Engineer: How does a small helical binder grip a surface where greasy side chains sit among charges and exposed backbone, all of which must shed water to make contact? The target is the host range and adsorption protein, possibly a single domain of it.

Target sequence: MDARFFLKEPGEPTEGIDRLMKAHWITNPAFHRYHTYEGWLSTVRELIESNYRAEGFLVGTSGQAFAATIWMPVLDLHYGEVAYPIAHVVDPFWQGNVEVLRSVSKLRRECVYHLGVDRYLDVKHISDREQRQRLRSING

Starting minibinder: EEDVYELYRRLLSRLPPRKRDRFRGAMQAVFSRLLDSDDGGGLDDEEIERRLRRAMRRNYRRLA

Modelled complex:
Amino acid sequence: MDARFFLKEPGEPTEGIDRLMKAHWITNPAFHRYHTYEGWLSTVRELIESNYRAEGFLVGTSGQAFAATIWMPVLDLHYGEVAYPIAHVVDPFWQGNVEVLRSVSKLRRECVYHLGVDRYLDVKHISDREQRQRLRSING
Amino acid sequence: EEDVYELYRRLLSRLPPRKRDRFRGAMQAVFSRLLDSDDGGGLDDEEIERRLRRAMRRNYRRLA
């Protein structure tokens, strides 16, 4: 297991996520309701690649990611400048692994810190029609 | 046909609690090997799903 971290400018490509996104697509049929895979993946890449952002990955021996945490700075009317998650994905078969969860949490902290902020929005998909956002701090 | 993750959750729930961690670990190893062997993108979605389903059933039978 190897951790990788990048700061990227708008227009710089994201690499090594295709297999993880395919696994995410296969195991989350809710995406199929509104998208084709090709359209969905294109949207994912556009959202990532069009922004200044921090990218954190856990990669296997093949160099393909099995976890990704990708964050951009946003201005929120209530909270000021915070980090917003473009993607925060762990392969479902790895989600019960404590070392992986700790490593992803550390990468998230690094992303938020290197974006120059100390708070982030924890976004949860509650149902087909609801998302919950909670403000969190990397300092506790 | 049942979704791969729904099958995973269902098989996991049928195992005695003391065997669930072993099933999770086995499936993590299977997926890690699929990631390592799919270098260069040689497997399509249906093949990945078939291999995952077969591995789930095999490991479930071994542990059940």

Analyst: Every structure and effect on binding here comes from computation rather than experiment. Each design alters the best design so far, and its swaps carry forward only if predicted binding improves.

Engineer: The starting binder has no reliable pose, so its contacts are unknown. Y8F in helix 1, D39E in a loop and Y60F in helix 3: good idea or bad?

Analyst: Good idea. Predicted affinity rises sharply, and all three stay. Binder Phe8 rests against target Phe93, while the other two make no lasting contact. Pairing nonpolar rings may help, but no swap can take the credit alone.

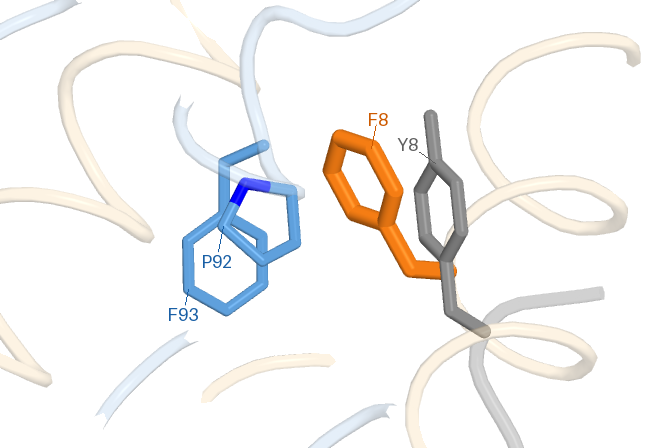
Y8F beside target Pro92 and Phe93, with the old side chain gray, the new one orange and target residues blue. The close-ups each come from a single predicted structure, whose polar contacts are dashed; the text follows the consensus of the predictions, so the two can differ.

Engineer: Binder Glu49, in helix 3, grazes target Ile26. Does E49R damage binding?

Analyst: It doesn't; predicted binding improves, and the swap stays. Arg49 hydrogen-bonds to the backbone of target Ile26, and binder Ile48 settles against that residue too. Arginine can donate to a backbone carbonyl where glutamate cannot, which likely helps.

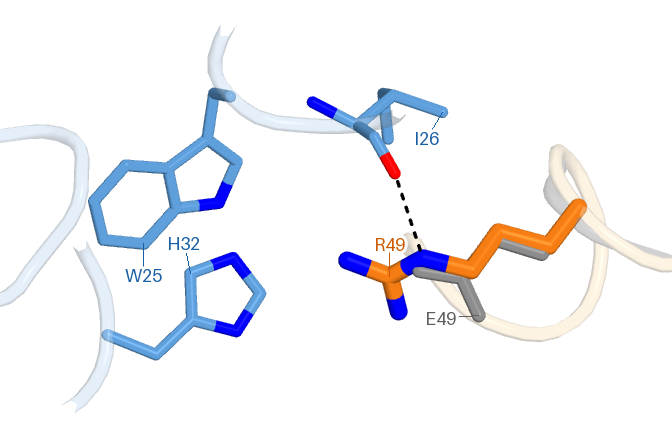
E49R near target Trp25, Ile26 and His32.

Engineer: In helix 2, binder Arg24 hydrogen-bonds to the target backbone at Phe93 and Gln95 and lies against Phe93, Trp94 and Asn97. Binder Phe31 contacts target Lys22, Ala23, Ile26 and Phe93. Is R24G with F31L better or worse than the best design so far?

Analyst: Much worse; predicted binding drops steeply. Gly24 only brushes target Phe93, and Leu31 keeps just Ala23 and Phe93. Binder Asp21 and Gln28 lose contacts too. The smaller residues probably leave gaps, and glycine may loosen the helix.

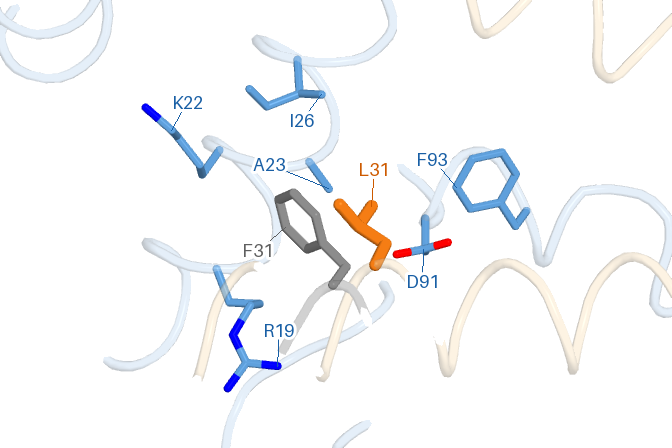
F31L among target Lys22, Ala23, Ile26 and Phe93.

Engineer: Binder Phe8 leans on target Phe93. Is F8W a good idea?

Analyst: Bad idea; modelled binding falls sharply. Trp8 keeps that contact and hydrogen-bonds to the backbone of target Pro92, but binder Arg24 loses its bond to target Gln95. The larger ring may disturb its neighbours more than its own bond repays.

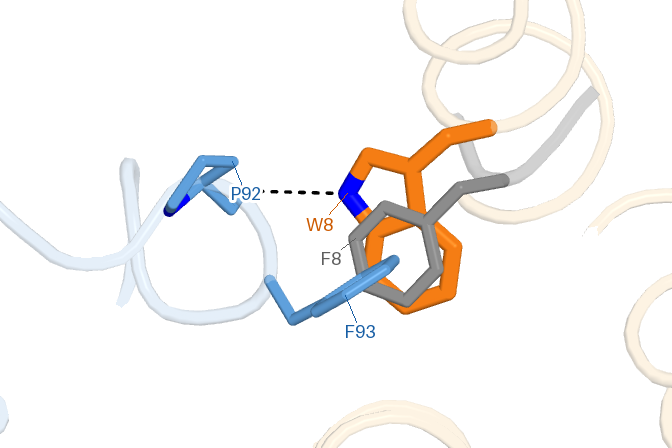
F8W beside target Pro92 and Phe93.

Engineer: Binder Gly25, in helix 2, scarcely reaches target Trp94. Assess whether G25S damages binding.

Analyst: It doesn't; predicted binding is stable, and Gly25 remains. Serine also just skims target Trp94, though binder Gln28 loses its packing there. This position seems too peripheral for a small hydroxyl to matter.

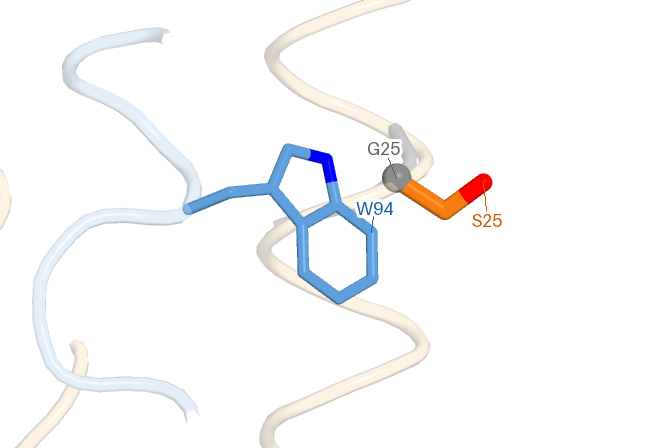
G25S beside target Trp94.

Engineer: Binder Asp3, in the opening loop, brushes target Thr27 and Pro29, while binder Phe31 spans target Lys22, Ala23, Ile26 and Phe93. If I order D3E with F31N, should I expect better or worse?

Analyst: Far worse, by prediction. Glu3 meets target Pro29, but Asn31 retains only target Phe93. A short polar amide probably suits this greasy patch poorly, though its effect isn't isolated.

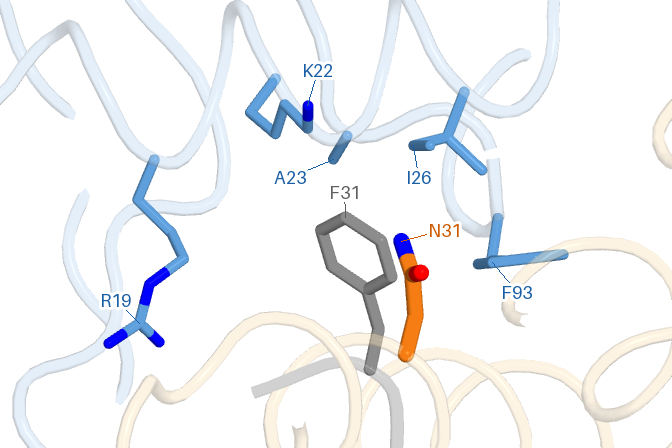
F31N among target Lys22, Ala23, Ile26 and Phe93.

Engineer: Binder Asp45, in helix 3, forms a salt bridge with target Lys22, hydrogen-bonds to Trp25 and touches Ile26. Binder Phe8 meets target Phe93. F8D with D45S: good idea or bad?

Analyst: Bad idea; computed binding drops greatly and the pose shifts. Ser45 keeps only target Ile26, and Asp8 puts a charge against target Phe93. Losing a charge pair and stripping water from a carboxylate could both be costly.

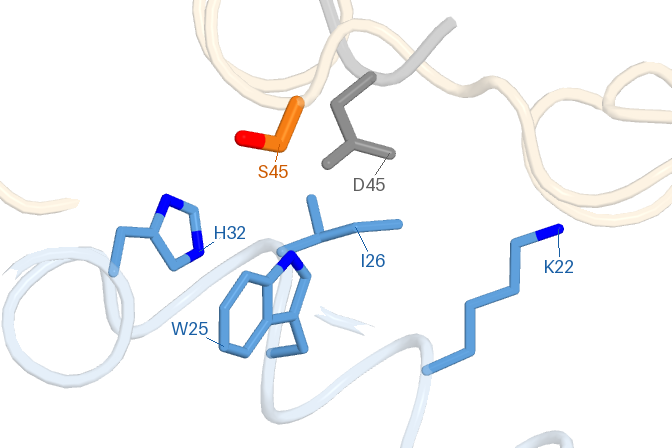
D45S near target Lys22, Trp25 and Ile26.

Engineer: Binder Tyr5, in helix 1, lies against target Pro92 and hydrogen-bonds to Gln95. Does Y5W hurt?

Analyst: It does; predicted binding suffers badly. Trp5 touches target Thr27, Pro92 and Phe93 but lacks the Gln95 bond, and binder Phe31, Leu35 and Asp45 each lose some packing. The added bulk may unseat the binder from the target helix.

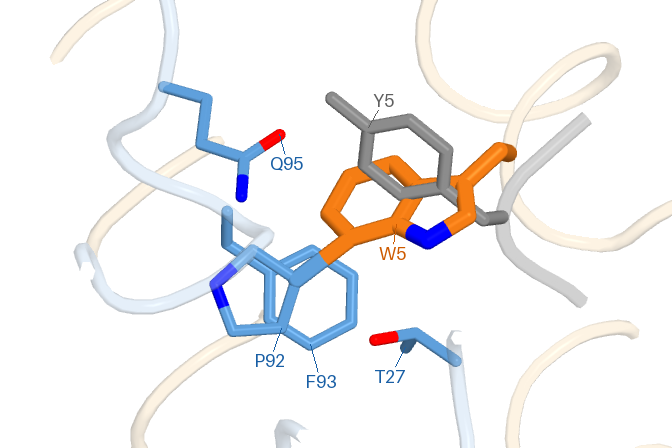
Y5W among target Thr27, Pro92, Phe93 and Gln95.

Engineer: Binder Arg24 holds the target's Phe93 loop, and Phe31 bridges that loop and the nearby target helix. Binder Leu52, in helix 3, grazes target Ile26 and Phe93. Better or worse with R24Y, F31Y and L52V?

Analyst: Much worse; predicted binding plunges. No dependable pose emerges, so contacts can't explain the loss or assign it to one swap.

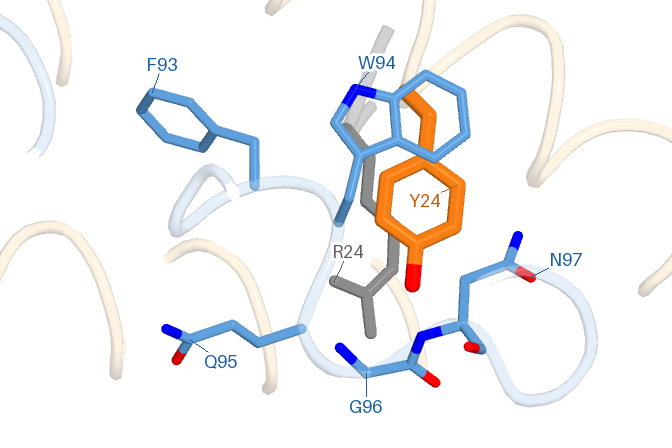
R24Y near target Phe93, Trp94, Gln95 and Asn97.

Engineer: Binder Tyr5 engages target Pro92 and Gln95, Phe31 covers the patch around target Ile26, and Ser32, in helix 2, skims target Arg19. Are Y5K, F31L and S32E a good idea?

Analyst: Bad idea; modelled binding drops. Lys5 turns to target Thr27 and Asn28, Leu31 again loses target Lys22 and Ile26, and Glu32 forms a salt bridge with target Arg19. That new charge pair apparently can't replace what the rings provide.

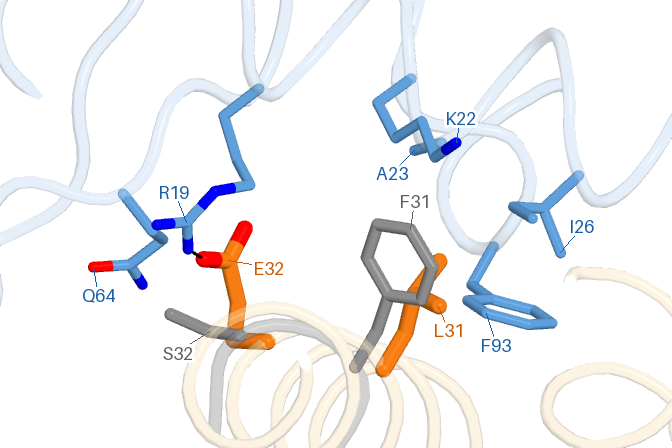
F31L and S32E near target Arg19, Ala23, Ile26 and Phe93.

Engineer: Binder Tyr5 and Arg24 both bond to target Gln95, and binder Leu35, in helix 2, rests on target Arg19 and Lys22. Assess whether Y5A, R24K and L35M damage binding.

Analyst: They do; predicted binding suffers severely, and the pose is too uncertain to read contacts from. Lysine keeps arginine's charge but lacks its flat, branched hydrogen-bonding tip, which may matter, as may losing the tyrosine ring.

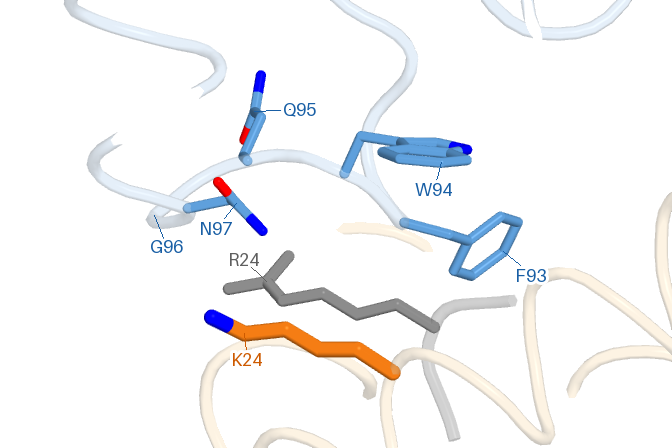
R24K near target Phe93, Trp94, Gln95 and Asn97.

Engineer: Binder Gln28, in helix 2, nestles among target Gln64, Asp91 and Trp94, hydrogen-bonding to Trp94 and the Ala65 backbone. Binder Phe8 touches target Phe93. Is F8L with Q28S worth ordering?

Analyst: No, it is predicted to bind far worse. Leu8 touches target Phe93 and Gln95, while Ser28 leaves glutamine's partners and bonds to target Arg19. Binder Arg24 also loses its bond to target Phe93. Serine is probably too short to fill glutamine's niche, though both swaps may contribute.

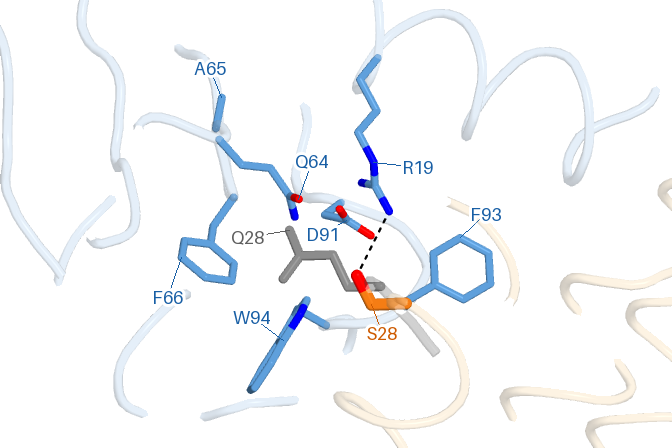
Q28S among target Arg19, Gln64, Ala65, Asp91 and Trp94.

Engineer: Binder Leu35 lies on target Arg19 and Lys22, which form salt bridges with binder Asp36 and Asp45 respectively. L35F, D36E and D45W: good idea or bad?

Analyst: Bad idea; predicted affinity falls. Phe35 extends to target Asp18, and Trp45 spreads across target Lys22, Trp25, Ile26 and Tyr37, but Glu36 has no stable partner. Both salt bridges vanish, and broader packing seemingly doesn't compensate.

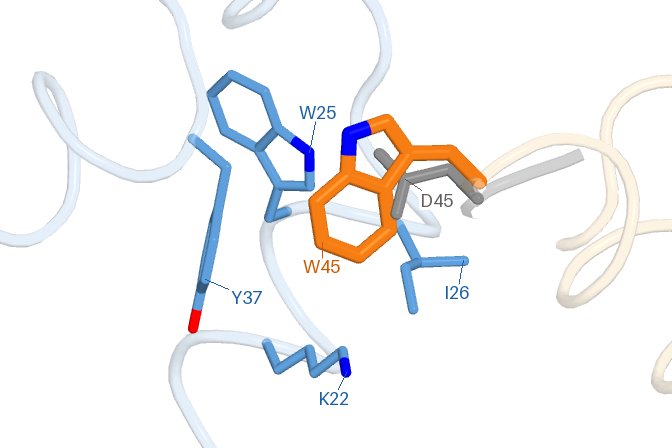
D45W beside target Lys22, Trp25, Ile26 and Tyr37.

Engineer: Binder Arg9, in helix 1, hydrogen-bonds to the backbone of target Gln95. Does R9Q do damage?

Analyst: It doesn't; computed binding holds steady, and Arg9 remains. Gln9 only brushes target Gln95, so the lost bond appears dispensable, perhaps because water readily replaces it.

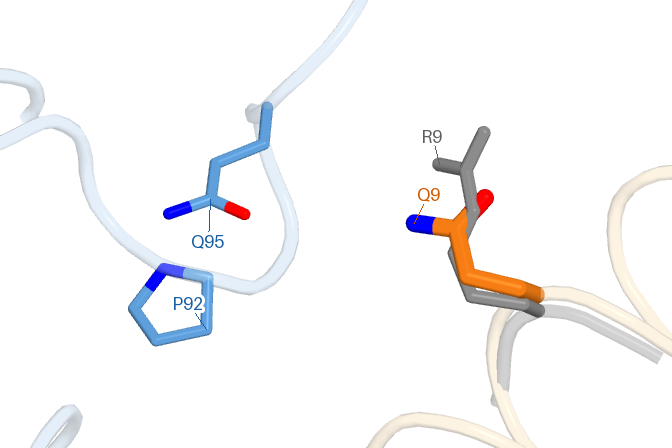
R9Q near target Pro92 and Gln95.

Engineer: Binder Asp3 still grazes target Thr27 and Pro29, and binder Phe31 contacts target Lys22, Ala23, Ile26 and Phe93. Is D3P with F31M better or worse than the best design so far?

Analyst: Better; predicted binding improves, and both swaps stay. Pro3 sits against target Pro29, binder Val4 meets target Thr27, and binder Tyr5 bonds to Thr27 backbone to backbone. Met31 gives up target Lys22 but keeps Ala23, Phe93 and Ile26, the last of which leucine and asparagine miss. Proline may steady the loop while flexible methionine fits the patch, but their contributions can't be separated.

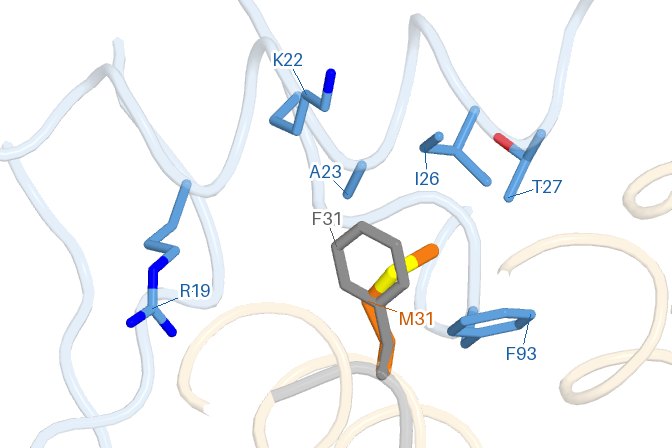
F31M among target Lys22, Ala23, Ile26 and Phe93.

Engineer: Binder Pro3 meets target Pro29, and Phe8 meets target Phe93. Binder Arg49 now lies along target Ile26, bonding to its backbone and to His32. Are P3Y, F8I and R49V a good idea?

Analyst: Bad idea; modelled binding drops. Tyr3 keeps target Pro29 and Ile8 touches target Pro92 and Phe93, but Val49 hardly reaches target Ile26. Binder Arg24 also loses its bond to target Gln95. The missing hydrogen bonds are a plausible cause.

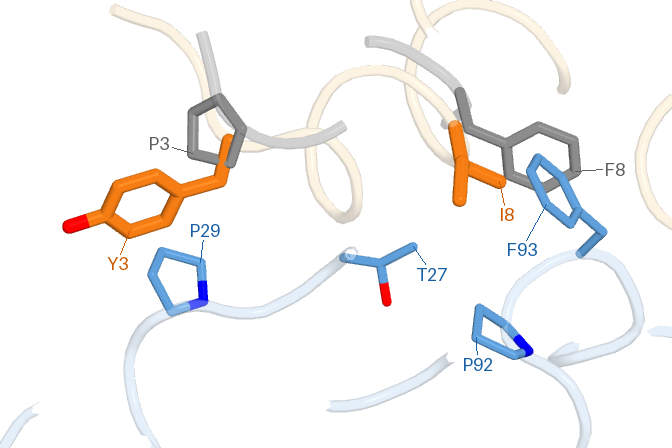
F8I and P3Y near target Thr27, Pro29, Pro92 and Phe93.

Engineer: Binder Tyr5 contacts target Thr27, Pro92 and Gln95, and Arg24 bonds to the target loop's backbone. Binder Met27, in helix 2, rests on target Phe93. Assess whether Y5I, R24F and M27D damage binding.

Analyst: They do; predicted binding suffers greatly. With no trustworthy pose, contacts can't say why. Isoleucine and phenylalanine side chains can't hydrogen-bond, and aspartate would bring charge to a nonpolar contact, so any of them might hurt.

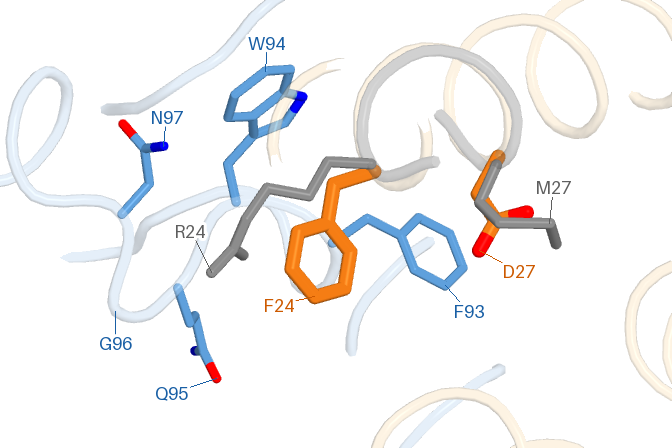
R24F and M27D, laid onto the earlier design's pose, near target Phe93, Trp94 and Gln95.

Engineer: Binder Arg24 bonds to the backbone of target Phe93 and Gln95 and also touches Trp94 and Asn97. Would R24H alone bind better or worse?

Analyst: Far worse, by prediction. His24 keeps the bond to target Phe93 and touches Phe93, Trp94 and Gly96, but misses Gln95 and Asn97. Binder Asp21 and Gln28 lose contacts as well. Arginine's reach and branched tip together seem important, which fits every replacement here.

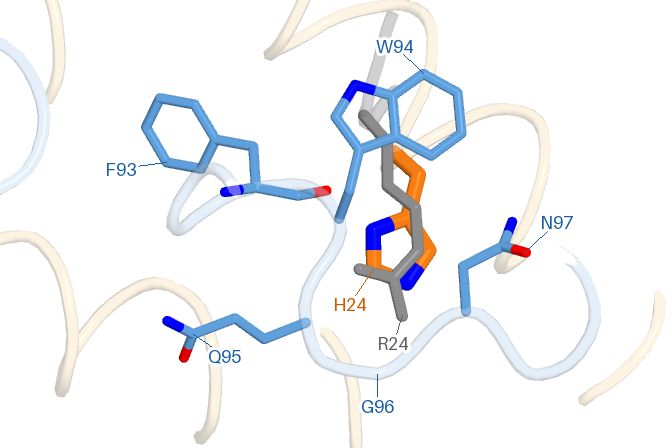
R24H near target Phe93, Trp94, Gln95, Gly96 and Asn97.

Engineer: Which design is best overall?

Analyst: The one carrying D3P, Y8F, F31M, D39E, E49R and Y60F. It is predicted to bind far better than the start, with a confidently modelled interface.

Final sequence: EEPVYELFRRLLSRLPPRKRDRFRGAMQAVMSRLLDSDEGGGLDDEEIRRRLRRAMRRNFRRLA

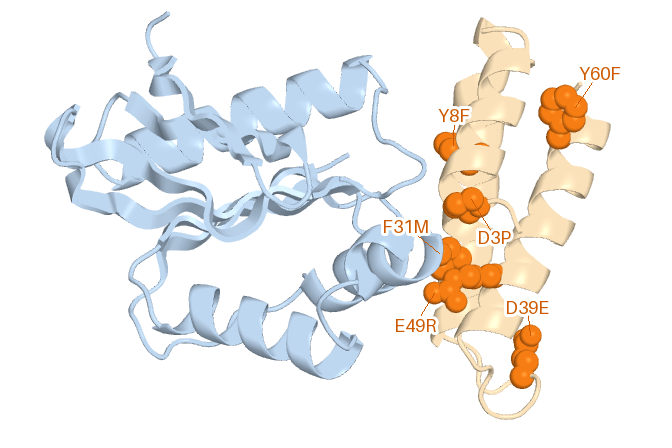
The whole final complex, with the target pale blue, the binder pale orange and side chains that differ from the start as orange spheres.

Engineer: So what does this target want from a binder?

Analyst: The predictions favor surrounding target Phe93 with well-fitted nonpolar side chains, here binder Phe8, Met27 and Met31, the last also reaching target Ala23 and Ile26. They favor polar groups with enough reach: binder Arg24 for the Phe93 loop backbone, Arg49 for the target Ile26 backbone, and Tyr5 for target Gln95. Combined swaps lend less certain support to binder Pro3 against target Pro29, Gln28 beside target Trp94, and aspartates at 36 and 45 facing target Arg19 and Lys22.

They disfavor tryptophan at binder positions 5 and 8 and every tested replacement of Arg24. Short polar or charged groups against target Phe93 also look unfavorable, as does trading salt bridges for bulk. Judge each new contact by what it displaces elsewhere.